# A nanobody interface on the sulfurtransferase TusA

The only cysteine of the sulfurtransferase TusA lay in a loop beside two helices, and together they formed the site addressed by a nanobody binder. Structures and outcomes were computed rather than measured, with each effect drawn from a comparison of predicted interfaces.

Target sequence: MRHVVDARGSFCPGPITELIKTYRKAQPGDEIELLATDPAAKSDVAAWAAKSKNEVVEVKEEQGYIRIVIRVTPKGG

Starting nanobody: QLQLVESGGGLVQAGGSMRLSCAASRNIDDYLVGWHRQAPGKQRELVAKIFYSSIYYADSVKGRFTISRDNTKNTVYLQMNSLKVEDTAVYYCAASDLLLERDYWGQGTQVTVSS

Computed backbone of the complex, before any changes:
Amino acid sequence: MRHVVDARGSFCPGPITELIKTYRKAQPGDEIELLATDPAAKSDVAAWAAKSKNEVVEVKEEQGYIRIVIRVTPKGG
Amino acid sequence: QLQLVESGGGLVQAGGSMRLSCAASRNIDDYLVGWHRQAPGKQRELVAKIFYSSIYYADSVKGRFTISRDNTKNTVYLQMNSLKVEDTAVYYCAASDLLLERDYWGQGTQVTVSS
Repeated sequence: MRHVVDARGSFCPGPITELIKTYRKAQPGDEIELLATDPAAKSDVAAWAAKSKNEVVEVKEEQGYIRIVIRVTPKGG
Repeated sequence: QLQLVESGGGLVQAGGSMRLSCAASRNIDDYLVGWHRQAPGKQRELVAKIFYSSIYYADSVKGRFTISRDNTKNTVYLQMNSLKVEDTAVYYCAASDLLLERDYWGQGTQVTVSS
């Protein structure tokens, strides 16, 4: 299942917060698509995904925003 | 359990500067950390918060206060410049675990700005 999180225009406390709220509800194998205008979103999501052992499967720079897709991985794989 | 200890408060003249520290008992890289304040007779209000690279400031402190973190010391700072008498309050550090929906609070540090 793919969850879409539209966080464009969100700065408080940023798109990574909305991603994590959606991640709480996601199942292993799901994808979460994050749309963000905050320029920090790319590095924040990468850092979070590395620590949480989730996979970043796409980072695409659009006109005026960034699309980031992560895949939720099983814990202890 | 996560414990938070604020320090750095005290008495300062208006126009002065002060740095608050919030030391955590363990790693807080994945916590949303904020500074709140409560003036006598008022409700506690959010001053600033930081989560990864995302930073927020209340309008009343924007341009004067800076929140930062040092992950190697498990510490979050609030640099307060151009202080005003209305900044007088007890300042609290709070950390939120967004996955577990749990909040942790420090005991607060008094900041008093004299005219």

Numbering ran sequentially along each chain and followed no antibody scheme. Each design was made from the best one so far, called the reference.

## CDR2 and the Arg24 contact

The first design combined Phe51Leu, Tyr56Asp and Asp103Pro. In the binder's CDR2, Phe51 had rested against target Ile16 and Ile20, and Tyr56 against target Cys12, while Asp103 in CDR3 had no steady partner. The predicted effect was to weaken binding. No reliable pose emerged, so the loss could not be traced to particular contacts.

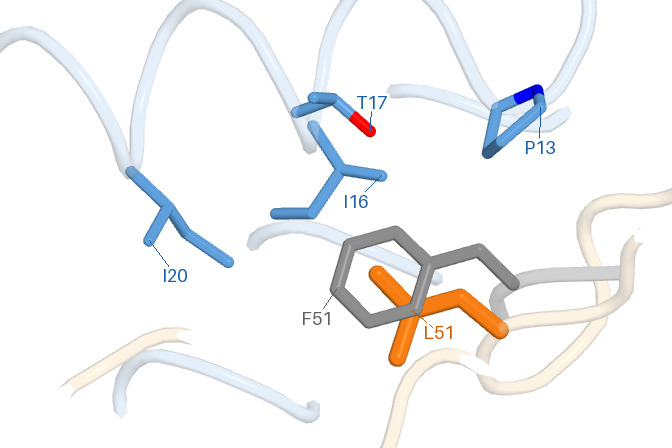
Phe51Leu near target Pro13, Ile16, Thr17 and Ile20, with the old side chain gray, the new one orange and the target residues blue. The close-ups each come from a single predicted structure, whose polar contacts are dashed; the discussion ignores those that don't recur across predictions.

Glu101Arg replaced a CDR3 glutamate that had formed a salt bridge with target Arg24. Relative to the reference, it was predicted to be neutral and was not kept. The arginine lay against Arg24 despite their like charges, and binder Lys49 gained contact with target Cys12. The salt bridge probably contributed little.

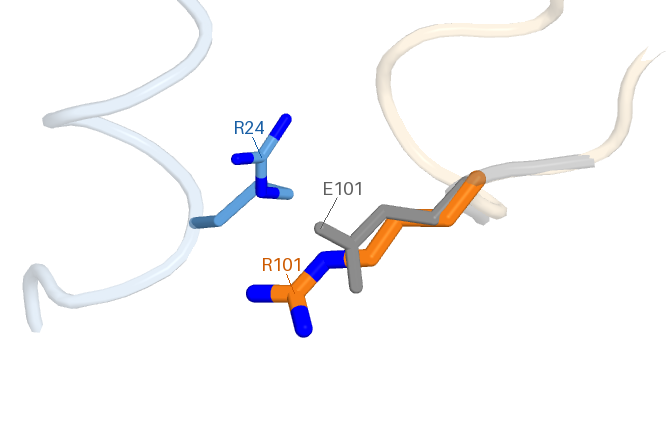
Glu101Arg beside target Arg24.

Ser53Lys altered a CDR2 serine that had hydrogen-bonded to target Asp44 through both backbone and side chain. When modelled, it neither helped nor hurt binding and was set aside. The backbone bond survived, although binder Tyr56 left target Cys12, and the serine hydroxyl appeared dispensable.

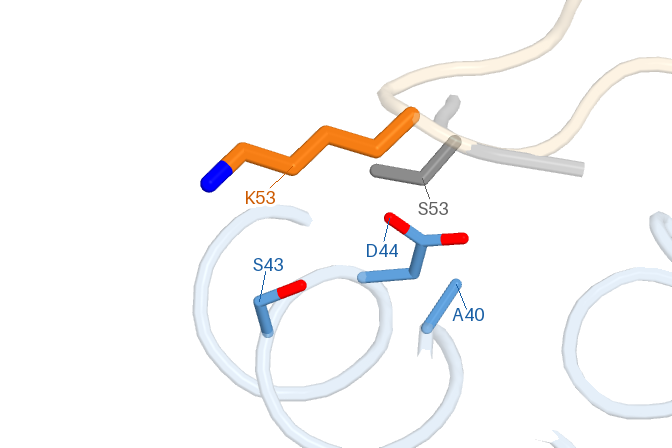
Ser53Lys with target Ala40, Ser43 and Asp44.

The next design joined Leu32Met in CDR1 with Phe51Leu and Glu101Arg. The old residues had touched target Pro13, the Ile16 and Ile20 pair, and Arg24, respectively. Together the edits strengthened predicted binding, and this design became the reference. Met32 and Arg101 kept their partners, while Leu51 met target Ile16 and Thr17. Binder Lys49, Tyr52 and Ser54 gained contacts with target Cys12, Ile16 and Asp44, respectively. CDR2 may have settled closer, although no single edit could be credited.

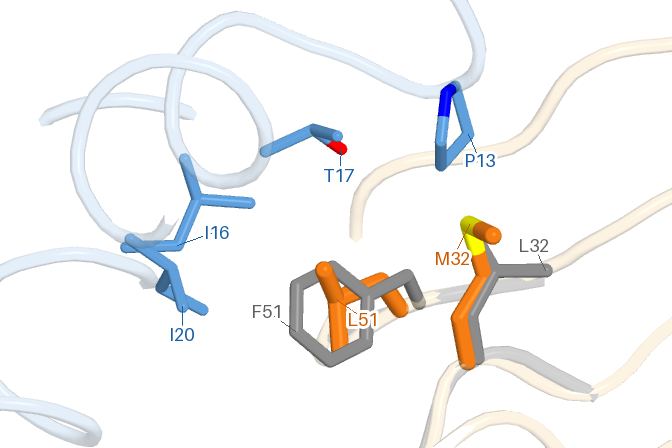
Phe51Leu and Leu32Met with target Pro13, Ile16, Thr17 and Ile20.

## The helical face

Ser53Val, Tyr56Trp and Leu98Phe came together. Ser53 had bonded to target Asp44 and Tyr56 had covered target Cys12 and Pro13. Leu98 in CDR3 had touched target Thr17 and Ile20, with a backbone hydrogen bond to Arg24. The combination was expected to be detrimental to binding. Phe98 moved to target Trp48, Lys51 and Ser52, and binder Leu100 took over Thr17 and Ile20. This suggested a costly rearrangement of CDR3.

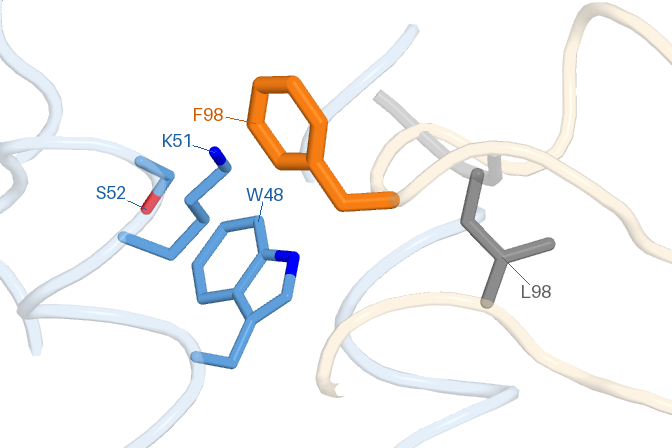
Leu98Phe near target Trp48, Lys51 and Ser52, with the old binder laid onto the new pose.

Asp30Gly, Tyr52Leu and Arg101Ser spanned all three CDRs. Asp30 had grazed target Lys51, Tyr52 had nestled among target Ile16, Asp44, Ala47 and Trp48, and Arg101 had adjoined target Arg24. In the computed comparison, the edits hurt binding severely. The binder could not be placed with confidence. Losing a ring that bridged both helices was a plausible but unisolated cause.

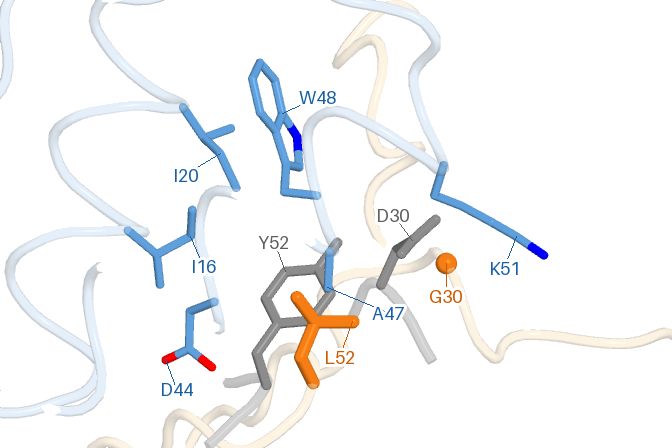
Tyr52Leu and Asp30Gly with target Ile16, Asp44, Ala47, Trp48 and Lys51.

Leu99Val shortened a CDR3 side chain that had lain against target Ile20 and Tyr23. Its effect was to weaken predicted binding greatly. No dependable pose remained. Valine, which branches closer to the backbone, probably could not reach this hydrophobic patch or distorted the loop.

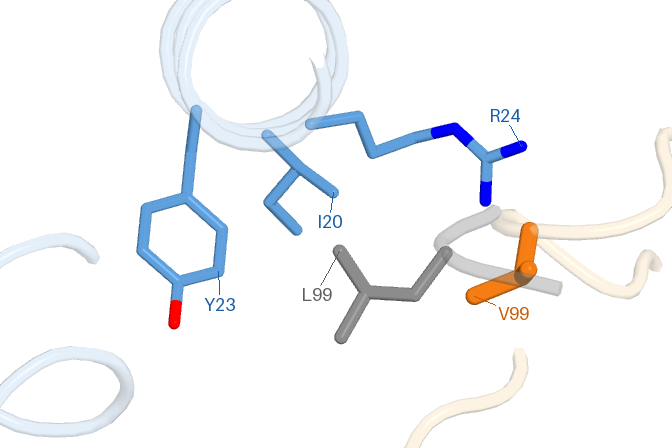
Leu99Val with target Ile20, Tyr23 and Arg24.

Another design carried Asp29Glu, Leu51His and Tyr52Met. Asp29 in CDR1 had brushed target Lys51, Leu51 had touched target Ile16 and Thr17, and Tyr52 had bridged the helices. The set was predicted to be highly detrimental. Its pose was uncertain, but a polar histidine against Ile16 and the missing aromatic ring could each have contributed.

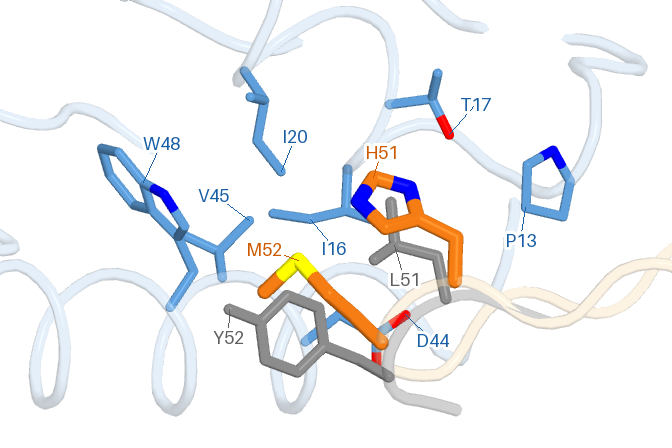
Tyr52Met and Leu51His, laid onto the earlier design's pose, near target Ile16, Thr17, Asp44 and Trp48.

## The cysteine loop and the base of CDR3

Lys49Trp, Ser54Asp and Ile55Tyr all fell in CDR2. Lys49 had contacted target Cys12 and Pro13, Ser54 had touched Pro13 and hydrogen-bonded to target Asp44, and Ile55 had only skimmed Pro13. On evaluation, the edits badly hurt modelled binding. No trustworthy pose was found. Aspartate may have repelled Asp44, or the larger rings may have crowded the cysteine loop.

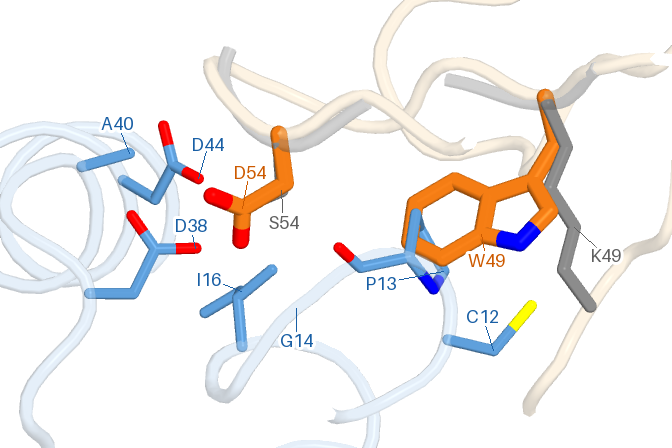
Ser54Asp and Lys49Trp, laid onto the earlier design's pose, near target Cys12, Pro13, Asp38 and Asp44.

Ser96Glu changed a CDR3 residue with no lasting target contact. What it did was strengthen predicted binding, and it was carried into the reference. Glu96 had no steady partner on the target either, so the contacts did not explain the gain.

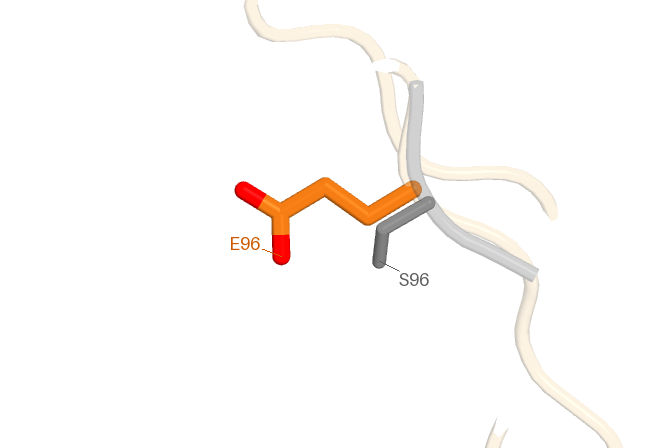
Ser96Glu, with no target residue close enough to be drawn.

## Around target Asp44 and Lys51

Tyr52His, Ser53Arg and Arg101Gln replaced the ring beside target Trp48, a serine bonded to target Asp44 and the neighbor of target Arg24. Against the reference, they were expected to be strongly detrimental. The complex could not be modelled reliably. Since position 53 had accepted lysine and position 101 either charge, the smaller, more polar histidine was the likeliest cause, though it was not tested alone.

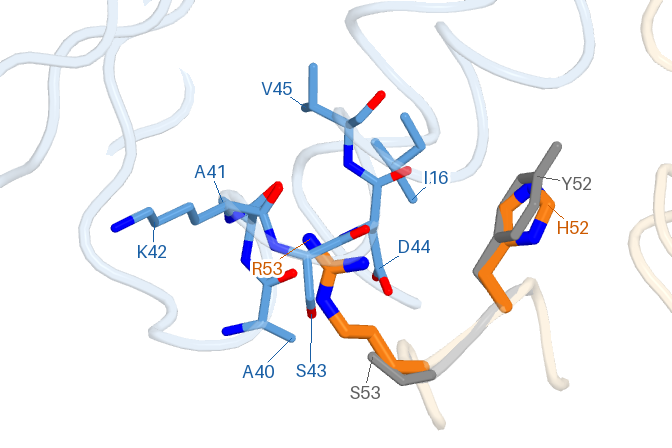
Tyr52His and Ser53Arg, laid onto the earlier design's pose, near target Ile16, Ala40, Ser43 and Asp44.

Ser54Met exchanged only the serine that had touched target Pro13 and bonded to Asp44 through backbone and side chain. When modelled, it hurt binding sharply. Methionine kept Pro13 but lost the hydrogen bonds. Binder Met32 and Lys49 came off the cysteine loop, while binder Asn27 gained a bond to target Lys51. The longer side chain probably pushed the surfaces apart.

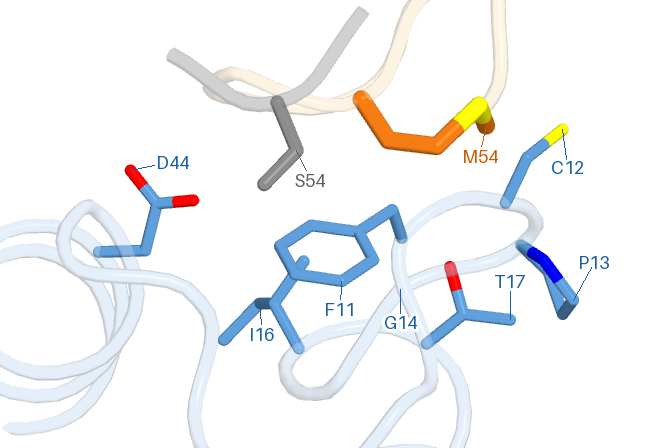
Ser54Met with target Cys12, Pro13, Gly14, Ile16 and Asp44.

Asp30Gln removed a CDR1 charge that, in the current reference, had formed a salt bridge with target Lys51. It left predicted binding about as it was and was not retained. Glutamine made no steady contact, implying that this ion pair also added little.

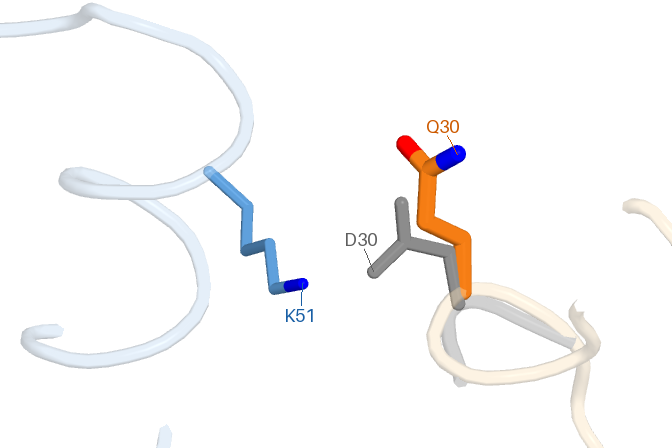
Asp30Gln beside target Lys51.

Asp30Thr, Tyr31Leu and Tyr52Phe followed. Asp30 had paired with target Lys51, Tyr31 had lacked a regular partner, and Tyr52 had sat among target Ile16, Asp44, Ala47 and Trp48. The edits were predicted to be beneficial, and the design became the reference. Phe52 kept all of the tyrosine's contacts, binder Thr30 and Asp29 rested against target Lys51, and Leu31 made no steady contact. Shedding a hydroxyl may have suited the largely nonpolar surroundings of position 52, but the CDR1 edits could equally have contributed.

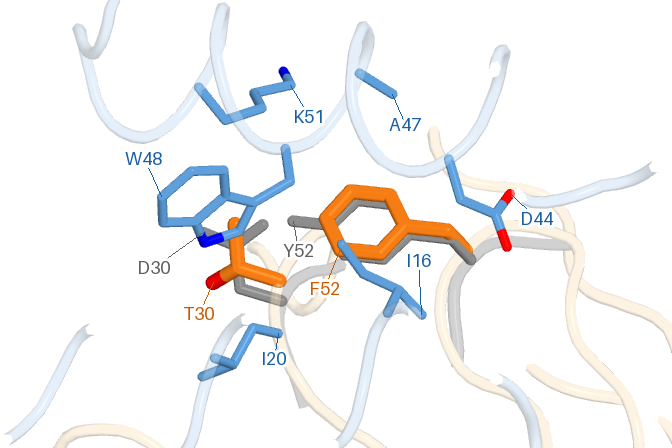
Tyr52Phe and Asp30Thr with target Ile16, Asp44, Ala47, Trp48 and Lys51.

Ser53Lys, Tyr56His and Arg101Glu changed the partners of target Asp44, the Cys12 and Pro13 pair, and Arg24, respectively. In the computed evaluation, they hurt binding greatly. Glu101 restored the salt bridge and Lys53 kept its backbone bond, but His56 did not reach Pro13. Binder Leu51 lost target Thr17, and binder Ser54 lost its backbone bond to Asp44. The swaps at 53 and 101 had been neutral singly in the starting design, which pointed to His56 or the combination as having loosened CDR2.

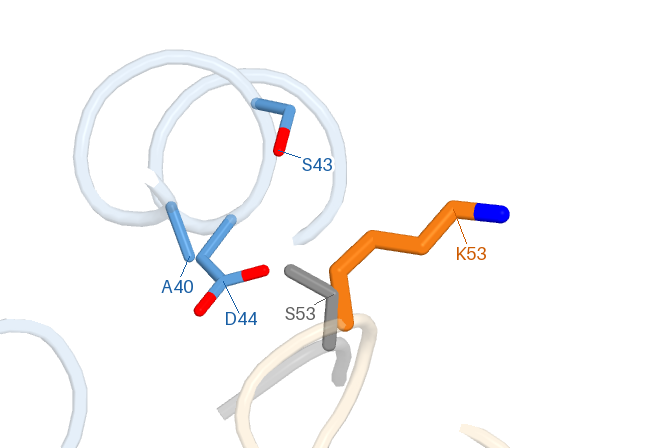
Ser53Lys near target Ala40, Ser43 and Asp44.

Ser54Arg placed a long, positive side chain where serine had engaged target Pro13 and Asp44. Its predicted effect was to weaken binding severely. Arginine instead formed a salt bridge with target Asp38 and a hydrogen bond to the backbone of target Phe11. Binder Lys49, Leu51 and Tyr56 lost target Cys12, Thr17 and Pro13, respectively. The new polar contacts apparently could not replace the close fit that serine allowed.

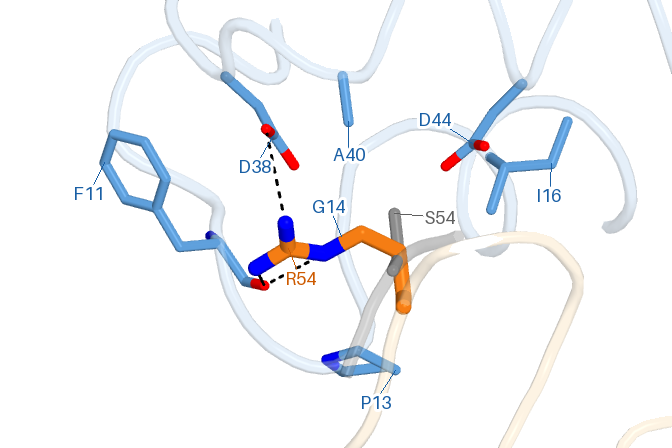
Ser54Arg with target Phe11, Pro13, Asp38 and Asp44.

## The whole interface

The best design carried Asp30Thr, Tyr31Leu, Leu32Met, Phe51Leu, Tyr52Phe, Ser96Glu and Glu101Arg. It was predicted to bind far better than the starting nanobody, with moderate confidence in its modelled interface.

Final nanobody: QLQLVESGGGLVQAGGSMRLSCAASRNIDTLMVGWHRQAPGKQRELVAKILFSSIYYADSVKGRFTISRDNTKNTVYLQMNSLKVEDTAVYYCAAEDLLLRRDYWGQGTQVTVSS

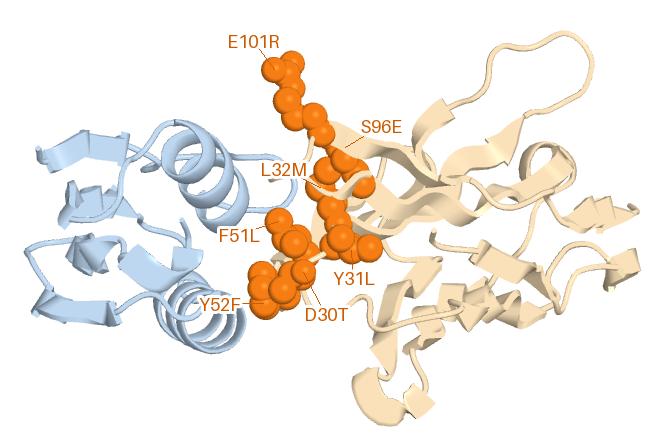
The whole final complex, with the target pale blue, the binder pale orange and the side chains that differ from the start as orange spheres.

The predictions favored a close fit of CDR2 against the target's cysteine loop and helices, supported by hydrophobic CDR3 contacts. Single edits gave the clearest evidence, for a small hydrogen-bonding serine at binder position 54 beside target Asp44 and for leucine at 99 against target Tyr23. Glutamate at 96 was also favored, for reasons that remained unclear. Combined edits pointed less firmly to phenylalanine or tyrosine at 52, nonpolar residues at 32 and 51, tyrosine at 56 and leucine at 98.

Salt bridges to target Arg24 and Lys51 appeared optional, as did the hydroxyl of binder Ser53. The predictions argued against long or charged side chains at 54, shortening position 99 to valine, and combinations that put leucine, methionine or histidine at 52.